Scientist: What surface does the binder cover on our target, an acetyltransferase from Actinomycetota?

Colleague: A partly hydrophobic helical patch and the polar loops around it. All structures and binding outcomes here are computed, not measured.

Scientist: The target sequence is MELILRPPTAADEAGCRALPEQLLADGSWEELPSTVAREAAGIDLAPGRVPADFLLAEVDGQVVGRVSIRQALNDFLRTIGGHIGYAVGPDFRRHGCATEILRQSVTRLNALGVDRVLVTCDDDNIASARTIERCGGVLENIWQPSTDPGNEPVKPKRRYWIG

The starting 66-residue minibinder is SYSLEVLRDEEGKHHIYLEGKEYILNDPESEVYELELDFNGYLYVLVYNEKKGEKKIYPIKTSNFK

A model of the two together, with the target as the first chain:
């Protein structure tokens, strides 16, 4: 099985909308490829944002997941987002897709001179924690969110360094 | 695209508007300096309290905007 990371195209709308939680449901799909290209190039970024690659994970012509890869860390990314944020569709979990997405993403960052890679997951996300640890992640800490009385509690984040 | 604004009231509370819906964050001694909307339905509000030299991150579910 060969997993390929590639930028999205306009033809990918149906495959991306099939991913759980509707993670790509916001905004105009027709503009998504150009938006992704601009963010990867660091063009027209909102203040404080960093360049990021947004890639689809594909196996045998099927979109199985996605990943955001960032070479630099702003305050949000250093705390919560990390260098790599990935997701795998529920029908493709337990097939090694998450491990391969993460492995390839780390290799991409290492090739760009990022030797220590921050990856995070919800504290109760056992599958993600195992995936990160299999890729050589070492737990630094578990971040606790600041609370606001009118808001539901949010999950703490495990913060791992690979490398 | 989406609309996202932050305004302060007389008590210094932050009124955050996302697509015209409101969330009120009660941290009047802090300044909002970054807002990050994620793919999982959270708005992250990053604040800095200059008097204390402290930064905080408030995760707010977008479904809590009214």
């Amino acid at each position: 099985m060969e997993l390929i990371l590639r930028p999205p195209t306009a033809a990918d709308e149906a495959g991306c909308r099939a991913l759980p939680e509707q993670l790509l449901a916001d905004g105009s799909w027709e503009e998504l490829p150009s938006t992704v290209a601009r963010e990867a190039a660091g063009i027209d970024l909102a203040p404080g944002r960093v360049p990021a690659d947004f890639l689809l994970a594909e196996v045998d012509g099927q979109v199985v997941g996605r990943v955001s890869i960032r070479q630099a860390l702003n305050d949000f990314l250093r705390t919560i987002g990390g260098h790599i944020g990935y997701a795998v569709g529920p029908d493709f979990r337990r097939h090694g897709c998450a491990t391969e997405i993460l492995r390839q993403s780390v290799t991409r960052l290492n090739a760009l001179g990022v030797d220590r890679v921050l990856v995070t997951c919800d504290d109760d996300n056992i599958a993600s924690a195992r995936t990160i640890e299999r890729c050589g992640g070492v737990l630094e800490n578990i971040w606790q969110p600041s609370t606001d009385p009118g808001n539901e509690p949010v999950k703490p984040k495990r913060r791992y360094w690979i490398g | 695209s989406y609309s996202l604004e932050v305004l302060r009231d007389e008590e210094g509370k932050h009124h955050i508007y996302l697509e015209g819906k409101e969330y009120i964050l009660n941290d009047p001694e802090s300044e909002v300096y970054e807002l990050e909307l994620d793919f999982n339905g959270y708005l992250y509000v990053l604040v800095y309290n200059e008097k204390k030299g402290e930064k905080k991150i408030y995760p707010i579910k977008t479904s809590n905007f009214k």

Is the variant with strand mutations Y23V and I57K predicted to bind worse than the start?

Colleague: Yes, worse, with no reliable pose. Binder Tyr23 hydrogen-bonds to target Asp148, which valine cannot do, while binder Ile57 rests against target Thr79, Ile80 and Trp143. Those greasy neighbors may disfavor lysine, but either mutation could be responsible.

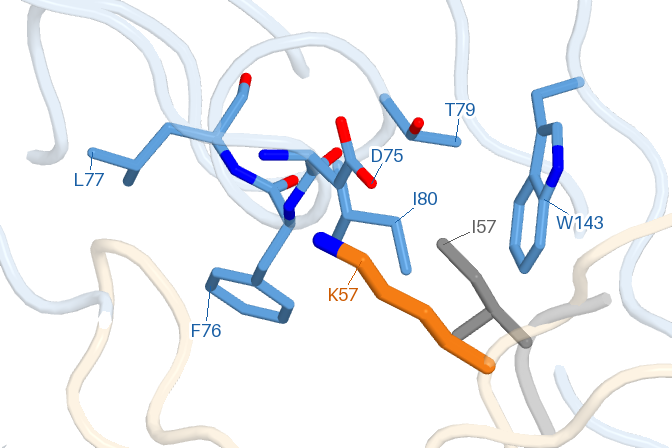
I57K on the earlier pose near target Thr79, Ile80 and Trp143, with the old side chain gray, the new orange and target residues blue. In every panel, a dashed line is a polar contact in that particular model; the text goes by what most predictions agree on, which may be fewer bonds.

Scientist: How would you describe the predicted impact of Y23K with K56Q, also on strands?

Colleague: Negligible, most likely. Originally the binder's Tyr23 meets target Asp148 and its Lys56 meets target Ser146. The variant's pose is too uncertain to say what replaces those contacts.

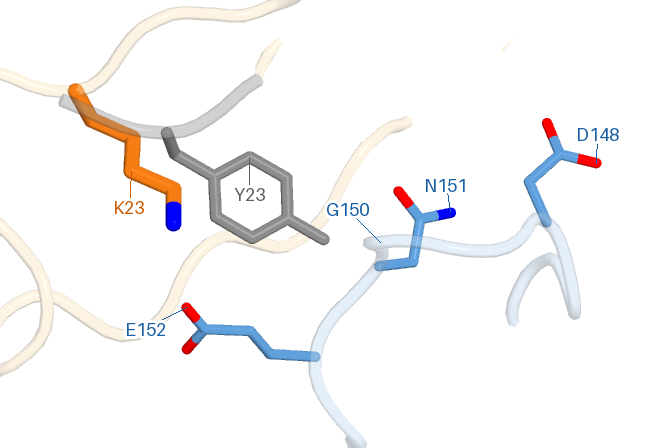
Y23K near target Asp148 and Asn151.

Scientist: I need a binder at least as good as the running best. Does K55H with I57F clear that bar?

Colleague: No, it is predicted to fall short, without a dependable pose. Mostly neutral histidine would give up binder Lys55's salt bridge to target Asp75, and phenylalanine might crowd the space Ile57 fills on the same strand.

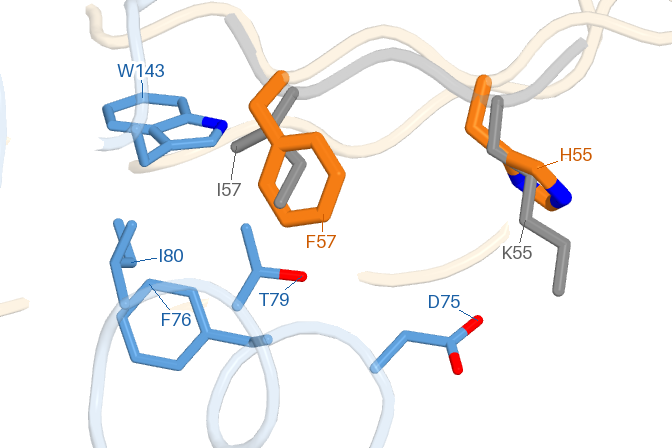
K55H and I57F near target Asp75, Ile80 and Trp143.

Scientist: Does E36I with I57M cost us anything in binding?

Colleague: No, predicted binding holds. Binder strand position 36 trades its salt bridge with target Arg49 for contact with Gly48. Binder Met57 keeps isoleucine's partners and adds target Phe76, suggesting that a flexible hydrophobic chain fits. The pose shifts, and the start remains the running best.

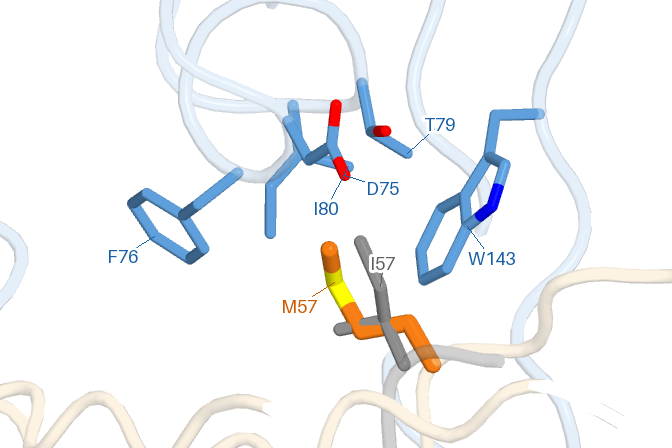
I57M near target Phe76, Thr79, Ile80 and Trp143.

Scientist: True or false: Y23S with Y42R would cost some binding.

Colleague: False; predicted binding is retained. Binder Ser23 hydrogen-bonds to target Asn151 instead of Asp148. Binder strand position 42 exchanges packing on target Val154 for a salt bridge with Asp122, though nearby target Lys157 may offset that attraction.

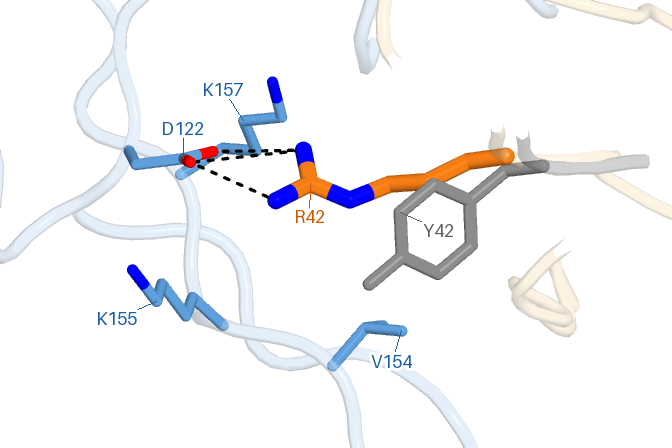
Y42R near target Asp122, Val154 and Lys157.

Scientist: How does E34D with Y42F stack up against the running best?

Colleague: Roughly level in the predictions. The binder's strand residue Glu34 only grazes target Asn74, Asp75 and Phe76, and the shorter aspartate makes no lasting contact. Binder Phe42 still meets target Val154, so tyrosine's hydroxyl seems dispensable.

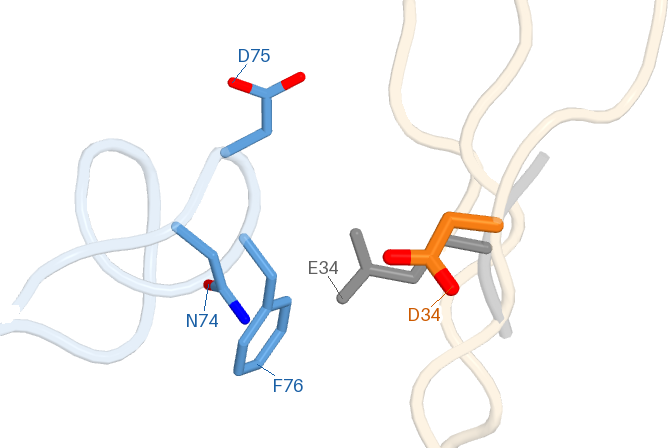
E34D near target Asn74, Asp75 and Phe76.

Scientist: Is the F39N variant worse at binding than the running best?

Colleague: No, it is predicted to be better and becomes the running best. The binder's loop residue Phe39 lies against target Leu23 and Arg66, whereas asparagine just brushes Gln22 and Arg66. Binder Tyr23 gains a hydrogen bond to target Asn151. A small polar residue may suit this edge, though the contacts hardly explain the gain.

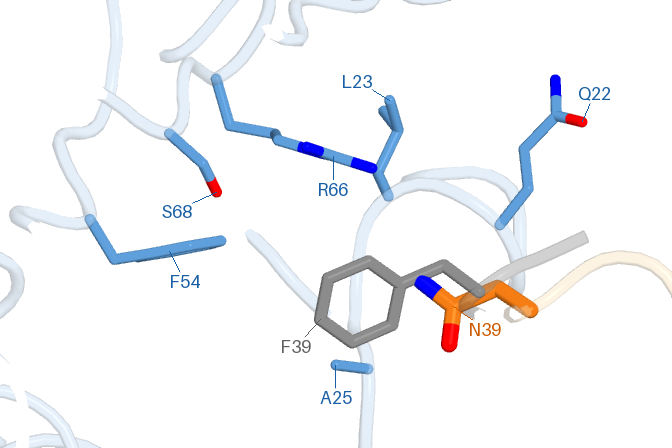
F39N near target Gln22, Leu23 and Arg66.

Scientist: What impact do you expect from Y42M with Y44W, which share a strand?

Colleague: Negligible, most likely, so they aren't kept. Binder position 42 moves from target Val154 to Glu152, while Trp44 keeps tyrosine's contacts with target Phe76 and Ile80 and adds Val154. But the pose shifts and binder Tyr23 loses its hydrogen bonds, perhaps cancelling any benefit.

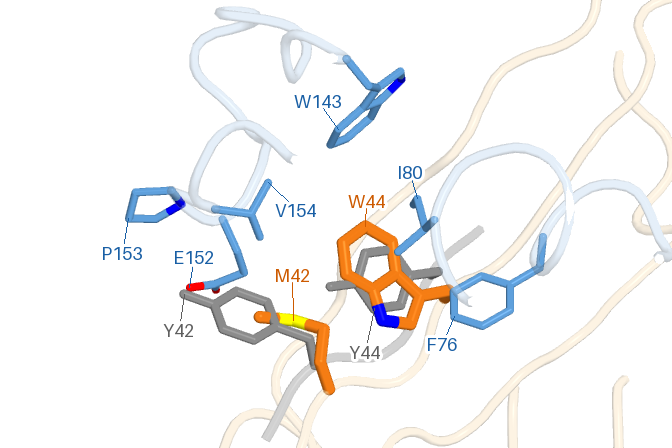
Y42M and Y44W near target Phe76, Ile80, Glu152 and Val154.

Scientist: Does P59L at least match the running best?

Colleague: No, it falls far short in the predictions, with no trustworthy pose. The binder's strand residue Pro59 nestles against target Pro145 and Val154. Leucine is hydrophobic too, so proline's compact shape or backbone constraint probably matters.

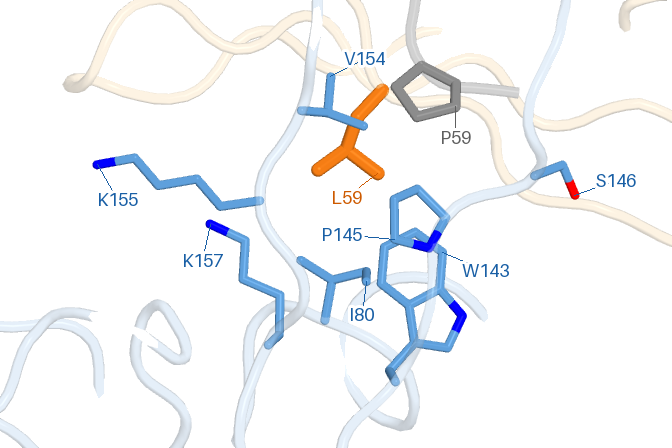
P59L near target Pro145 and Val154.

Scientist: Do Y23L and E36Y together cost us any binding?

Colleague: No, they bring a large predicted gain and a new running best. Binder Leu23 abandons target Asp148 and Asn151. Binder Tyr36 replaces glutamate's salt bridge with a hydrogen bond to target Arg49 and lies against Gly48, Arg49 and Phe76, plausibly suiting both the polar and aromatic neighbors. The pose shifts, bringing binder Tyr2 and Leu4 onto target Pro47, while binder Ile57 loses target Ile80 and its backbone bond to Ser146. Neither mutation can take sole credit.

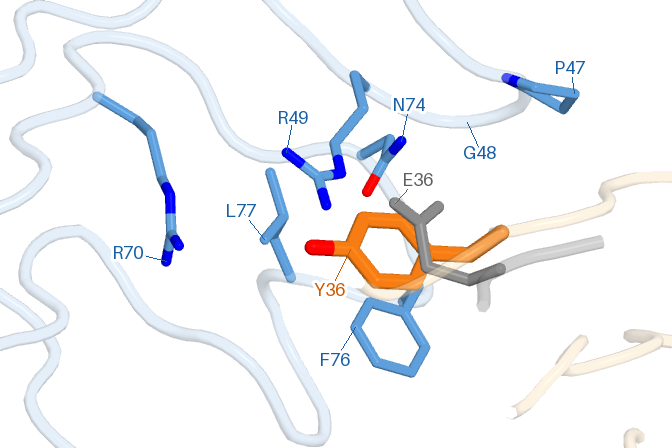
E36Y near target Gly48, Arg49 and Phe76.

Scientist: True or false: the strand mutations L46M and K56Y would cost some binding.

Colleague: True, with a large predicted loss. Binder Met46 keeps leucine's contact with target Phe76 but loses Asp75. Binder Lys56, by now salt-bridged to target Asp148, becomes a tyrosine bonding to Ser146 and Asn151. Those bonds apparently don't compensate, and binder Tyr36 also loses its bond to target Arg49.

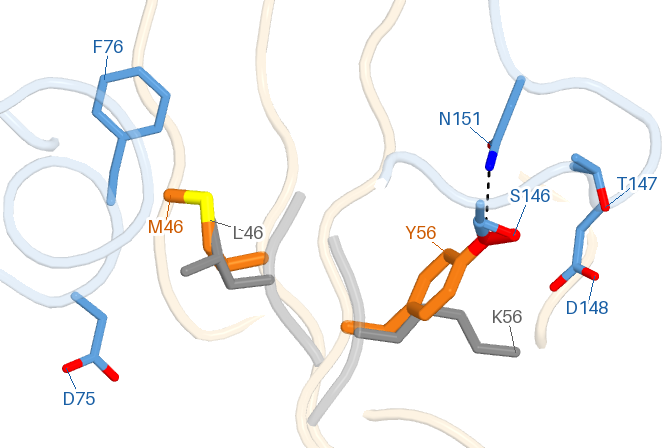
L46M and K56Y near target Phe76, Ser146, Asp148 and Asn151.

Scientist: Where does N40F with K55E stand against the running best?

Colleague: Far behind it, as modelled. Binder loop position 40 goes from no stable contact to touching target Arg66. Binder Glu55, however, forfeits lysine's salt bridge with target Asp75 and may repel it. The binder's Tyr33 and Glu34 lose their hydrogen bonds to that aspartate too. Charge reversal is the likelier culprit, though it isn't isolated.

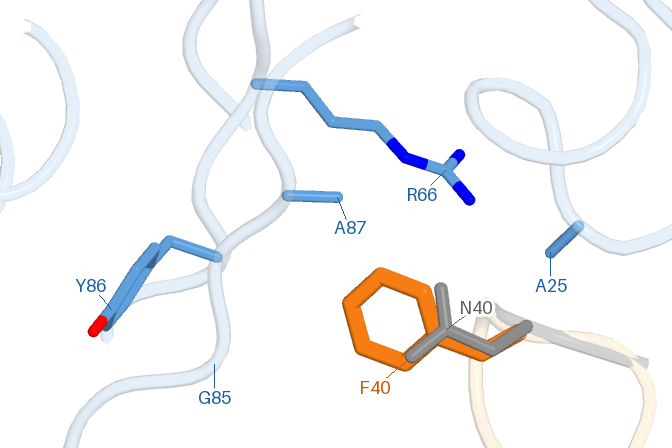
N40F near target Arg66, with the old binder laid onto the new pose.

Scientist: Is the variant with L4V and N39Q worse than the running best?

Colleague: No, it is predicted to be equivalent, and isn't kept. On the binder's first strand, valine meets target Pro47 as leucine does. Binder Asn39 currently hydrogen-bonds to target Arg49, which glutamine merely skims. Added packing by the binder's Tyr36 and Ile57 may compensate.

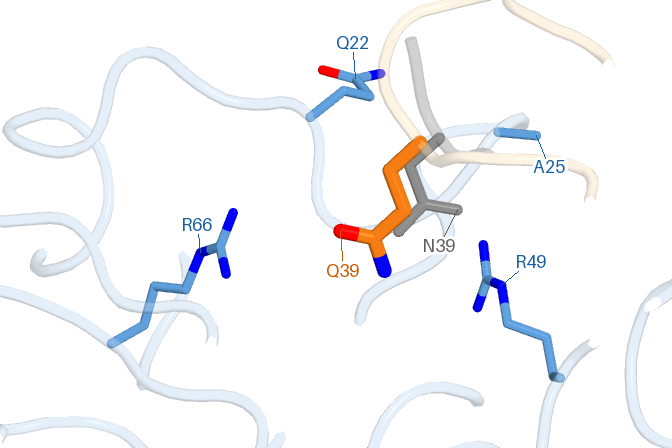
N39Q near target Arg49 and Arg66.

Scientist: How would you describe the impact of Y42M with Y44W on the current running best?

Colleague: Strongly positive, by the predictions, and both are kept. Binder Met42 retains target Glu152 and releases Val154, which the larger Trp44 covers along with Phe76 and Ile80. Binder Tyr36 gains target Leu77, and binder Ile57 regains target Ile80. This pair was neutral earlier, so its value seems to depend on the background, perhaps because binder position 23 no longer has hydrogen bonds to lose.

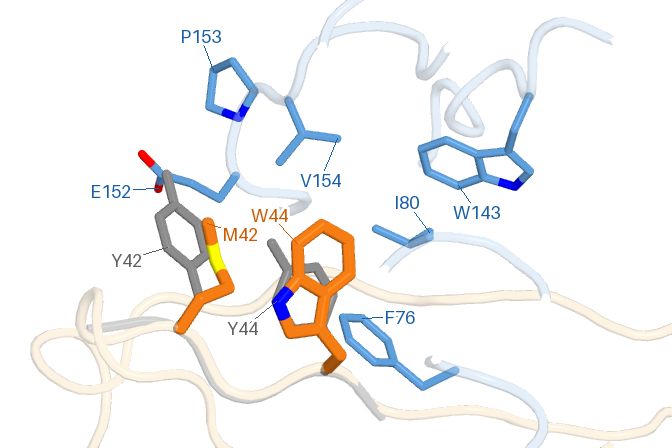
Y42M and Y44W beside target Phe76, Ile80, Glu152 and Val154.

Scientist: Is the D38V variant at least as good as the running best?

Colleague: No, it is expected to fall far short. The binder's loop residue Asp38 only brushes target Arg49, and valine only brushes Phe76. Yet the binder's Tyr36 and Asn39 both lose their hydrogen bonds to that arginine. The aspartate may help position it electrostatically or shape the binder loop.

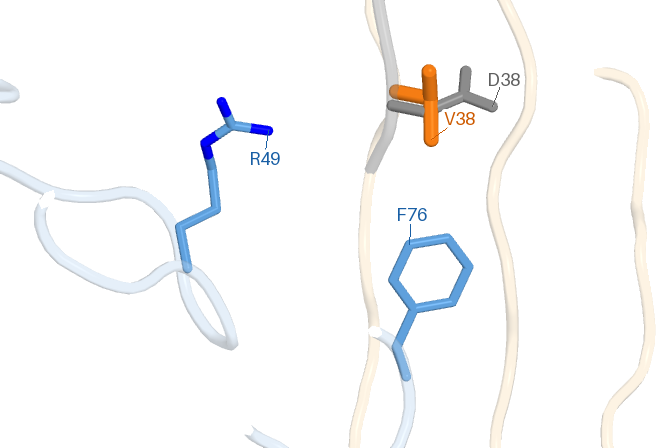
D38V near target Arg49 and Phe76.

Scientist: Does Y33W with E34K cost us anything?

Colleague: Yes, a great deal of predicted binding, and no convincing pose emerges. On this binder strand, Tyr33 hydrogen-bonds to target Asp75, and Glu34 now bonds to the backbone of target Asp75 and Phe76 despite the nearby negative charge. Tryptophan lacks the hydroxyl and lysine cannot accept those bonds, so either could be responsible.

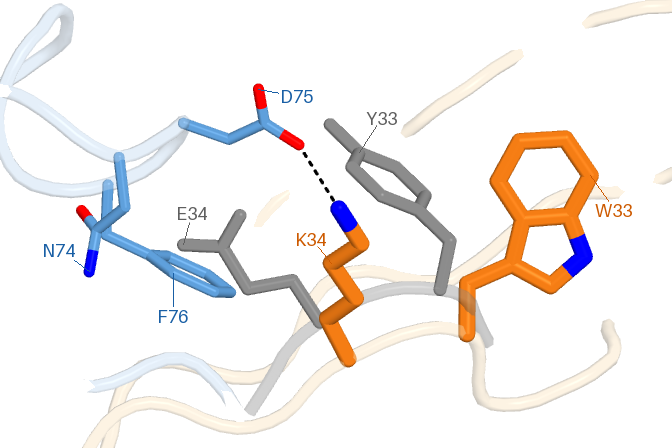
Y33W and E34K near target Asn74, Asp75 and Phe76.

Scientist: Which design is best overall?

Colleague: The one carrying Y23L, E36Y, F39N, Y42M and Y44W. It has a confidently modelled interface and is predicted to bind far better than the start. Its sequence is SYSLEVLRDEEGKHHIYLEGKELILNDPESEVYELYLDNNGMLWVLVYNEKKGEKKIYPIKTSNFK

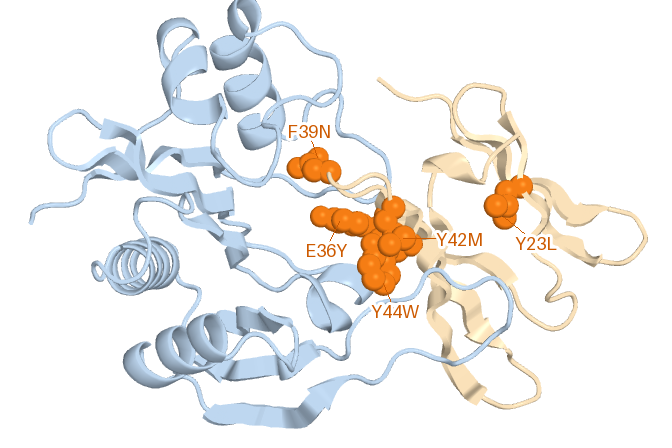
The final complex, with the target pale blue, the binder pale orange and the changed side chains as orange spheres.

Scientist: So what does this target want from a binder?

Colleague: The predictions favor hydrophobic cover for target Phe76, Ile80, Trp143 and Val154, supplied by the binder's Trp44 (alongside Met42), Leu46, isoleucine or methionine at 57, and compact Pro59. Around target Arg49, they favor binder Tyr36, acidic Asp38 and a polar amide at 39, while the binder's Tyr2, Leu4 and Leu37 cover target Pro47.

For target Asp75 and Asp148, they favor binder lysines at 55 and 56, with Tyr33 and Glu34 hydrogen-bonding at Asp75. Binder position 23 needs no target contact in the final pose. The predictions argue against leucine at binder position 59 and valine at 38 and, less certainly because the mutations came in pairs, against lysine or phenylalanine at 57 and charge reversals at 34 or 55.